# Shaping a nanobody against an SRP54-type GTP-binding protein

The site posed a problem of mixed chemistry: exposed hydrophobic side chains lay among charges of both signs and stretches of free backbone. A binder had to cover the greasy parts without stranding the polar groups. The target was a bacterial protein containing an SRP54-type GTP-binding domain, and the binder was a nanobody. The structures and binding effects described here were all computed by a structure prediction model, so they are plausible estimates rather than measurements.

Target sequence: MVKYFLQNIKVVSDWSKGRYHVFVGITGQGKSSSLVKLASHLVIKEKKKIAIVSCDTYKVGASEQLKIFSQILNVPFACIKSASQWSALEQKLKHYDRVLVDLPGKSLKTPSEVDLLFRFIPPFASKSVHYVQSILSKDQEAFEVARRFQQIGFHDVIFTHLDEAHHFGLLYNFQKEFGVPLHSFGTGSKVPEDYEPATKERVVDLIFKLTERKSHGISATAF

Starting nanobody: QVQLVQSGGGLVQAGGSLRLSCAASVRLSSIRLMGWYRQAPGKQRELVADITRYGSTNYADSGKGRFTISRDNAKNTVYLQMNRLKPEDTAVYYCHAGYSGRYVTDAWGQGTQVTVSS

The two are predicted to dock like this:
Amino acid sequence: MVKYFLQNIKVVSDWSKGRYHVFVGITGQGKSSSLVKLASHLVIKEKKKIAIVSCDTYKVGASEQLKIFSQILNVPFACIKSASQWSALEQKLKHYDRVLVDLPGKSLKTPSEVDLLFRFIPPFASKSVHYVQSILSKDQEAFEVARRFQQIGFHDVIFTHLDEAHHFGLLYNFQKEFGVPLHSFGTGSKVPEDYEPATKERVVDLIFKLTERKSHGISATAF
Amino acid sequence: QVQLVQSGGGLVQAGGSLRLSCAASVRLSSIRLMGWYRQAPGKQRELVADITRYGSTNYADSGKGRFTISRDNAKNTVYLQMNRLKPEDTAVYYCHAGYSGRYVTDAWGQGTQVTVSS
């Protein structure tokens, strides 16, 4: 059983690969916190020069928090409101190793919303589009929302709120449903400590070893 | 993979007009975003205009009011009408298609030279 799951779990081989890291997902899934955690890892551990870009077409909320965080990390922050701003921004950032892009937390219920969001994905260089998903969602609700974002074509998935979870089957079931590798895990509120790259061994450990209170009654359907 | 074939361009006097064409190898309804970029010598490639498959347009300030992007679904072709051309509009113009294969994917045309003489 364990060996079978190890063979069938896919994780990204280099979670920092690519110049652009674009974060997508609905509000409440931990999108901005995942961006912040990856940014911290790139600066502190990998010593990368990075910039943070918010594509906030309206005021309020996450873009202000990202600006404050960029000041703490001492990295550039930019807000763009139109795709036409990418060319000038790319020129200013040409010496930076990575650009982390926070797209709006739209629900993507209409085709026009998908097309407008697509307008903000930079066309120039290599990119990774990260879909951010809370582990706390029920499988079918998670799948319904993720299908809307699949219209964009995300490369991998980041799971969040692992510290609050009792069941980890979605780590496997999401991958089975969408065929994308796991990128990383948000494991708590601390930045950068509560963040880790996805590994096959970690996924198997979470699914099979479960919390201490569940060690006696674990069923094959827990995942 | 989407292929883009450009036509149009050339030499024109200041104040003149040109129309660029970009034909796609697939139906335009399967492409989320079509657009035009340009690159002058020594400068970055910059957006000129784009259009979604539902007709929402976006224009860079450099060509706003002078340039019009349009689409013809029957011919699988996107056009850039450029009026009142200036020497500053001299560049290689590239057609771009943004679409969703397995992943977010970009296709580029071969480029078309536009030269505006004073």
């Amino acid at each position: 059983m364990v060996k079978y799951f190890l063979q069938n779990i896919k994780v990204v081989s280099d979670w920092s690969k690519g110049r652009y890291h674009v974060f997508v997902g609905i509000t409440g899934q931990g999108k901005s916190s995942s961006l912040v955690k990856l940014a911290s890892h790139l600066v502190i551990k990998e010593k990368k020069k990075i910039a943070i870009v918010s594509c906030d077409t309206y005021k309020v909320g996450a873009s202000e928090q990202l600006k404050i965080f960029s000041q703490i990390l001492n990295v550039p922050f930019a807000c763009i409101k139109s795709a036409s701003q990418w060319s000038a921004l790319e020129q200013k950032l040409k010496h930076y190793d990575r650009v982390l892009v926070d797209l709006p937390g739209k629900s993507l219920k209409t085709p026009s919303e998908v097309d407008l969001l697509f307008r903000f994905i930079p066309p120039f260089a290599s990119k990774s589009v990260h879909y951010v998903q809370s582990i706390l969602s029920k499988d079918q609700e998670a799948f319904e929302v993720a299908r809307r974002f699949q219209q964009i074509g995300f490369h991998d998935v980041i799971f969040t709120h692992l510290d609050e979870a009792h069941h980890f089957g979605l780590l496997y079931n999401f991958q089975k449903e969408f065929g994308v590798p796991l990128h990383s895990f948000g494991t708590g509120s601390k930045v950068p400590e509560d963040y880790e790259p996805a590994t096959k061994e970690r996924v198997v450990d979470l699914i099979f070893k479960l919390t201490e209170r569940k060690s006696h009654g674990i069923s094959a359907t827990a995942f | 993979q989407v292929q883009l074939v450009q036509s149009g361009g050339g030499l024109v006097q200041a104040g003149g007009s040109l129309r660029l064409s970009c034909a796609a190898s697939v139906r335009l309804s399967s492409i989320r975003l079509m657009g035009w970029y340009r690159q002058a010598p020594g400068k970055q490639r910059e957006l000129v205009a784009d259009i979604t498959r539902y007709g929402s347009t976006n224009y860079a300030d450099s060509g706003k009011g002078r340039f019009t992007i349009s689409r013809d679904n029957a011919k699988n072709t996107v056009y850039l009408q450029m009026n009142r051309l200036k020497p500053e509009d001299t560049a290689v113009y590239y057609c771009h298609a943004g679409y969703s294969g397995r992943y977010v994917t970009d296709a580029w045309g071969q480029g078309t030279q536009v030269t505006v003489s004073s």

Residues are numbered sequentially along each chain, without an antibody numbering scheme. Initially, the binder's CDR1 and CDR2 faced the target helix bearing Asp115, Phe118 and Arg119, while CDR3 reached a hydrophobic patch around Ile121 and Val129. Each variant was built on, and compared with, the best design so far, called the reference.

## T52K and Y103M

Combining T52K in CDR2 with Y103M in CDR3 gave a variant predicted to bind far more weakly, and it was discarded. Thr52 had packed against the target's Asp115, and Tyr103 against its His155. Lysine might have paired with the aspartate, but no reliable pose emerged, leaving the cause unresolved.

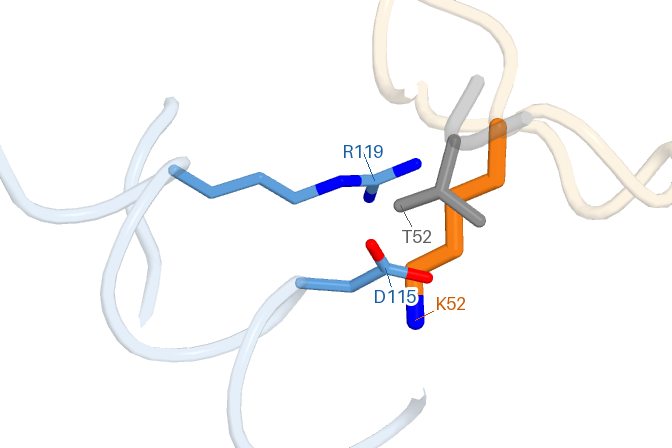
T52K beside target Asp115 and Arg119, with the old side chain gray, the new one orange and target residues blue. Each close-up shows one of several predicted models, with close polar atoms joined by dashes; a bond that most other predictions lack is treated as absent in the text.

## T57Y and V104Y

With T57Y in CDR2 and V104Y in CDR3, the nanobody was predicted to bind more tightly. Position 57 only grazed target Arg119, before and after. Tyr104 kept valine's packing on target Phe118 and Ile121 and its backbone hydrogen bond to Gly153, but traded Val129 and Ile152 for Lys127. An aromatic ring can lie well along a lysine's aliphatic stem, which may have helped, although neither mutation was tested alone. Both entered the reference.

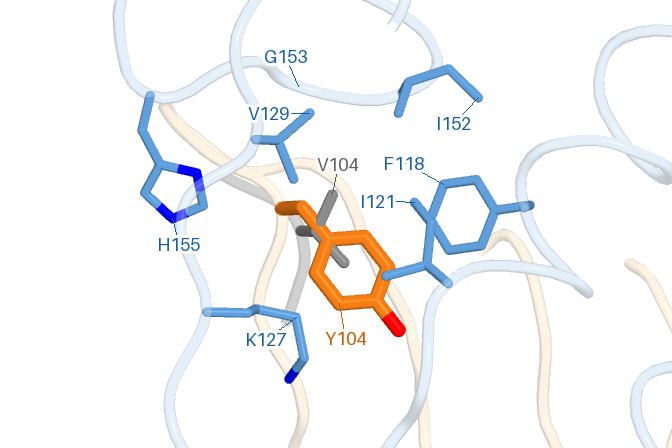
V104Y among target Phe118, Ile121, Lys127, Val129 and Gly153.

## Y104P and T105S

The CDR3 pair Y104P and T105S was predicted to bind much more weakly and was dropped. Pro104 only brushed target His155, and the backbone bond to Gly153 was gone. The binder's Tyr99 took over that bond and packed on target Ile121 and Val129, suggesting that the loop had rearranged. Position 105 made no steady contact as either residue.

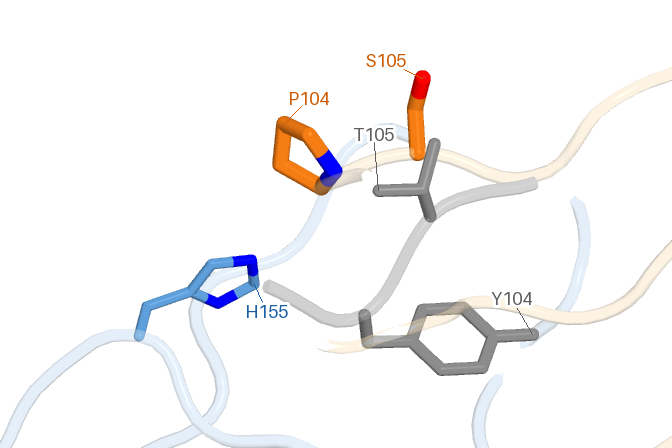
Y104P and T105S near target His155, with the old binder superimposed on the new pose.

## I51H and S56R

I51H and S56R, both in CDR2, left predicted binding about the same and were not kept. Position 51 remained at the fringe of target Arg119. Arg56 preserved the backbone hydrogen bond to that residue but lacked the one from serine's hydroxyl, which thus seemed dispensable.

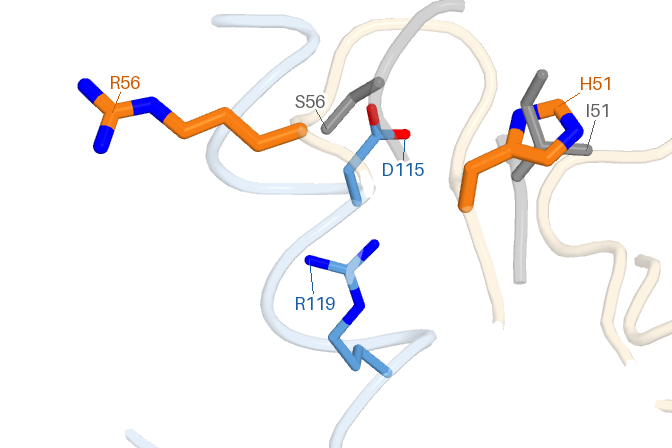
S56R and I51H near target Asp115 and Arg119.

## Y54R and Y57F

A variant carrying Y54R and Y57F in CDR2 was predicted to bind about as tightly as the reference, which stayed in place. Arg54 packed on target Pro111 as tyrosine had, and added a salt bridge to Asp115; Phe57 remained peripheral. Exposed ion pairs often gain little over solvation by water, perhaps explaining the lack of benefit.

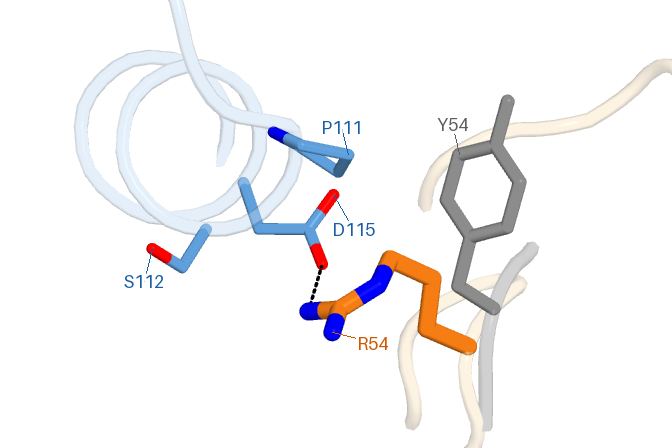
Y54R beside target Pro111, Ser112 and Asp115.

## G98A and Y103G

Together, G98A and Y103G in CDR3 were predicted to tighten binding, and both were carried forward. Alanine's methyl group packed on target Phe118, which glycine had scarcely reached. Gly103 gave up tyrosine's packing on target His155, but neighbouring Tyr104 gained a backbone hydrogen bond to that histidine and contact with Val129. The added methyl, a loop freer to settle, or both could have been responsible.

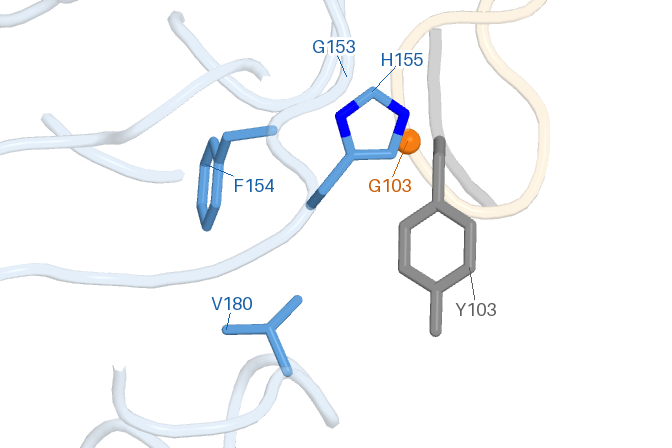
Y103G beside target Gly153, Phe154 and His155.

## R32K, Y54F, Y57F and G103L

Predicted binding was essentially unchanged by R32K in CDR1, Y54F and Y57F in CDR2, and G103L in CDR3, so none was adopted. Lys32 kept arginine's packing on target Val114 and Phe118 but lost the salt bridge to Asp115, which the binder's Arg53 now supplied. Phe54 spread from target Pro111 onto Ser112 and Asp115, Phe57 stayed marginal, and Leu103 packed on His155. The extra packing brought no net advantage.

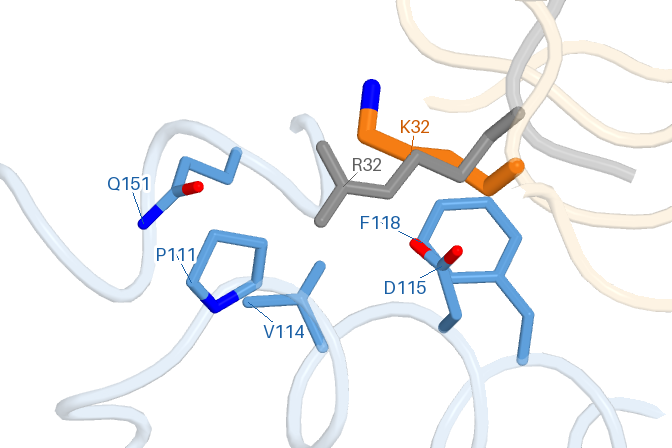
R32K near target Val114, Asp115 and Phe118.

## R32N, L33S, D50N and G103S

R32N and L33S in CDR1, with D50N in CDR2 and G103S in CDR3, produced a variant predicted to bind far more weakly. It docked differently and was rejected. Arg32 and Asp50 had formed salt bridges with target Asp115 and Arg119, respectively, while Leu33 had covered Phe118 and Arg119. Now Asn32 and Ser103 hardly met the target, Ser33 had no stable contact, and Asn50 lay on Phe118. Removing charge pairing and hydrophobic cover together probably undid the grip on this helix.

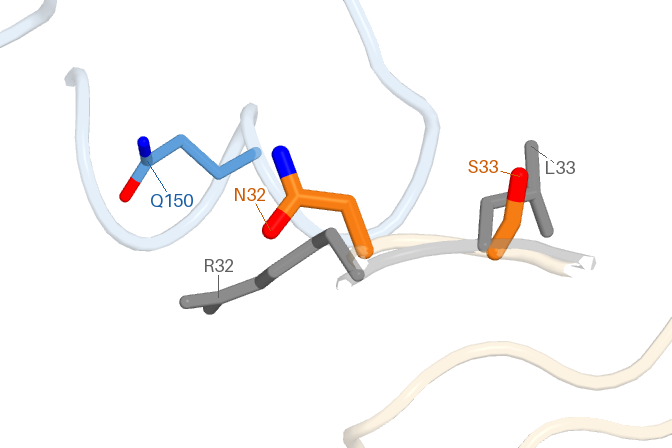
R32N and L33S near target Gln150, with the old binder overlaid on the new pose.

## Y54S and Y104V

The variant with Y54S and Y104V was predicted to bind more weakly and was set aside. Ser54 exchanged packing on target Pro111 for hydrogen bonds to Asp115. Val104 regained target Ile152 and kept the Gly153 bond, but lost Phe118, Lys127 and the backbone bond to His155. Reduced nonpolar coverage at either position could have accounted for the decline.

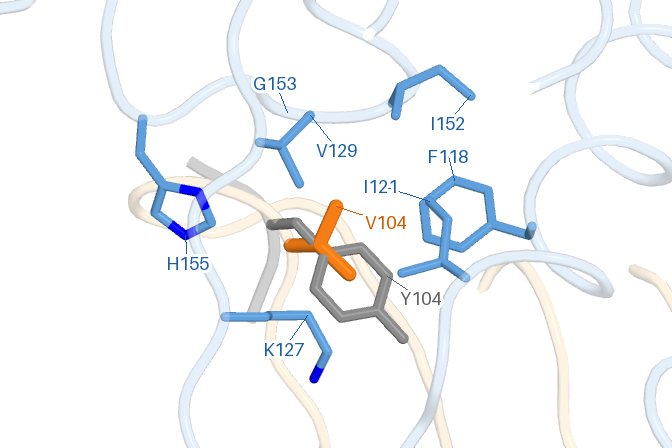
Y104V among target Phe118, Ile121, Lys127, Val129 and Ile152.

## R32T, I51L, Y54R and Y104L

Weaker binding was predicted for R32T, I51L, Y54R and Y104L together, and the reference stood. Leu104 reproduced tyrosine's contacts, Leu51 stayed peripheral, and Arg54 again paired with target Asp115. The clearest loss was at Thr32, which held target Phe118 but released Val114 and Asp115. That made it a plausible culprit, though an unproven one.

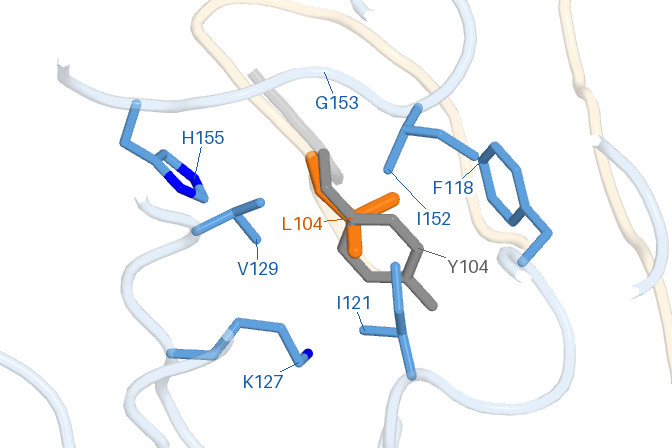
Y104L against target Phe118, Ile121, Lys127 and Val129.

## R32H, N58D, S100G and Y104P

The combination of R32H, N58D, S100G and Y104P was predicted to bind more tightly and became the reference. Pro104 packed on target Phe118, Ile121, Lys127 and Val129 as tyrosine had, and added Ile152 and Gly153. Lacking an amide hydrogen, it could not donate a backbone hydrogen bond, and the bonds to Gly153 and His155 disappeared. His32 packed on target Asp115 and Phe118 without arginine's salt bridge, while the binder's Arg53 engaged Asp115. Asp58 was marginal, and Gly100 surrendered serine's bond to the target's Gln150 backbone.

Proline had fared very differently alongside T105S. Here the loop retained Thr105 and carried Ala98, Gly100 and Gly103, which may have let the rigid ring seat itself. No single mutation could be credited.

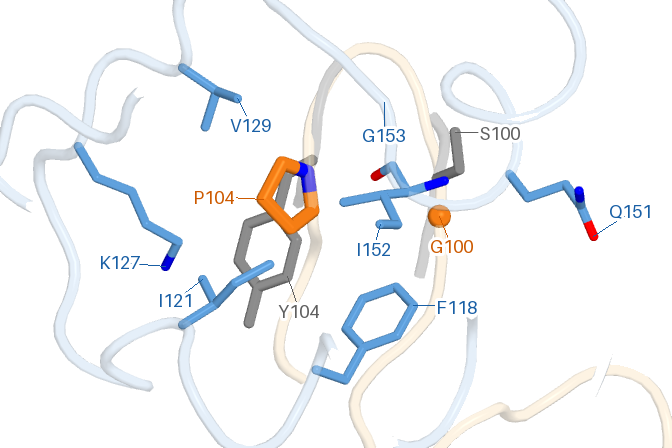
Y104P and S100G near target Phe118, Ile121, Val129, Gln151 and Ile152.

## H32I and G100Y

After H32I and G100Y, the nanobody was predicted to bind much more weakly, and neither mutation was retained. Ile32 touched the same target residues as histidine, and Tyr100 added packing on Gln150 and Gly153. However, the binder's Arg102 lost its backbone bond to target Phe154, and Arg53 lost packing and a backbone bond to Asp115. A bulky residue replacing glycine may have distorted CDR3, while isoleucine may have been a poor neighbour for the aspartate.

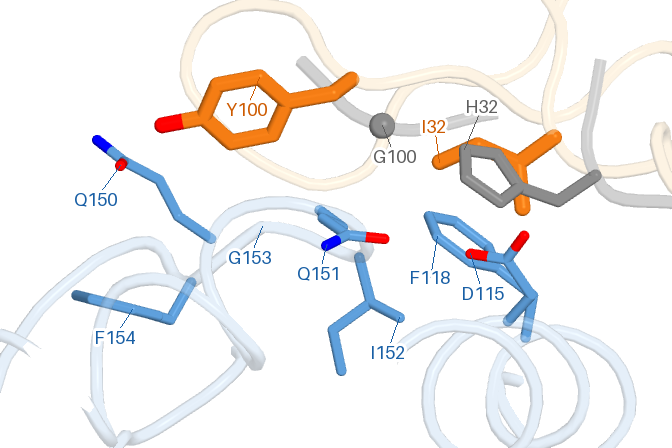
H32I and G100Y near target Asp115, Phe118, Gln150 and Gly153.

## S56Q and R102L

S56Q in CDR2 and R102L in CDR3 made no appreciable difference to predicted binding and were left out. Gln56 kept the backbone bond to target Arg119 and swapped serine's side-chain bond for packing on Leu116. Leu102 lost the backbone bond to target Phe154, suggesting that this bond alone was not decisive.

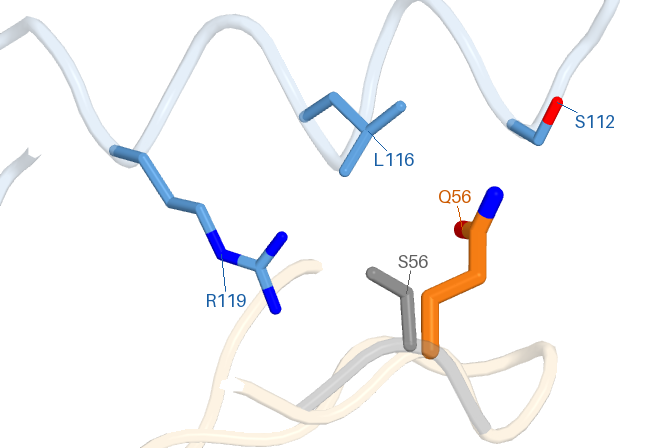
S56Q beside target Ser112, Leu116 and Arg119.

## L33W and D58S

L33W in CDR1 with D58S in CDR2 was predicted to bind far more weakly and was not pursued. No dependable pose was found. Leu33 had nestled against target Phe118 and Arg119, whereas Asp58 had only skimmed Ser82 and Arg119. An oversized tryptophan therefore seemed the likelier cause, though no contacts could confirm it.

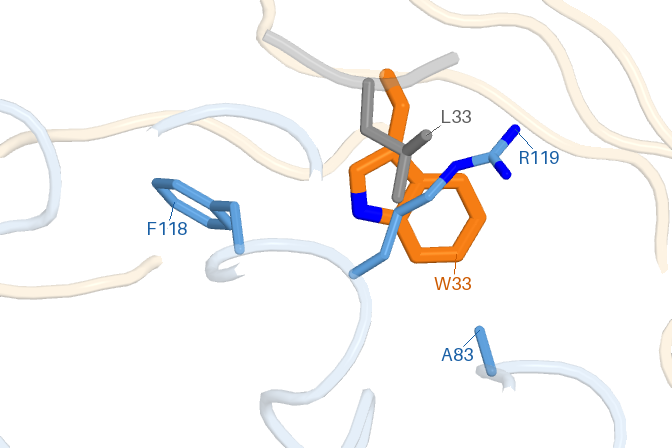
L33W near target Ala83, Phe118 and Arg119.

## What this target wants from a binder

The best design carried R32H, T57Y, N58D, G98A, S100G, Y103G and V104P. It had a confidently modelled interface and was predicted to bind far more tightly than the starting nanobody.

Final nanobody: QVQLVQSGGGLVQAGGSLRLSCAASVRLSSIHLMGWYRQAPGKQRELVADITRYGSYDYADSGKGRFTISRDNAKNTVYLQMNRLKPEDTAVYYCHAAYGGRGPTDAWGQGTQVTVSS

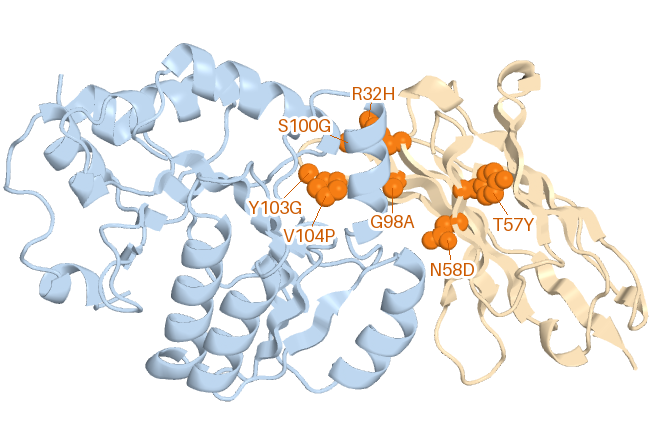
The final complex, with the target pale blue, the binder pale orange and side chains that differ from the start as orange spheres.

The predictions favored nonpolar cover for target Phe118 and the adjoining Ile121, Val129 and Ile152, supplied by the binder's Leu33, Ala98 and Pro104. Tyrosine also served at 104, while proline suited only the loop with glycines at 100 and 103 and threonine at 105. Around this core, the modelled binder paired Asp50 with target Arg119, Arg53 with Asp115, and Asp106 with Lys127. His32 and Thr52 packed on Asp115, and Tyr54 on Pro111. Framework residues Tyr37 and Trp108 covered target Pro123, but were never varied.

Positions 51, 56, 57 and 102 appeared tolerant, and an extra salt bridge from 54 offered no predicted gain. The predictions argued against lysine at 52, serine or tryptophan at 33, neutralizing Asp50, and bulk at 100, with the caveat that each was tried only alongside other mutations.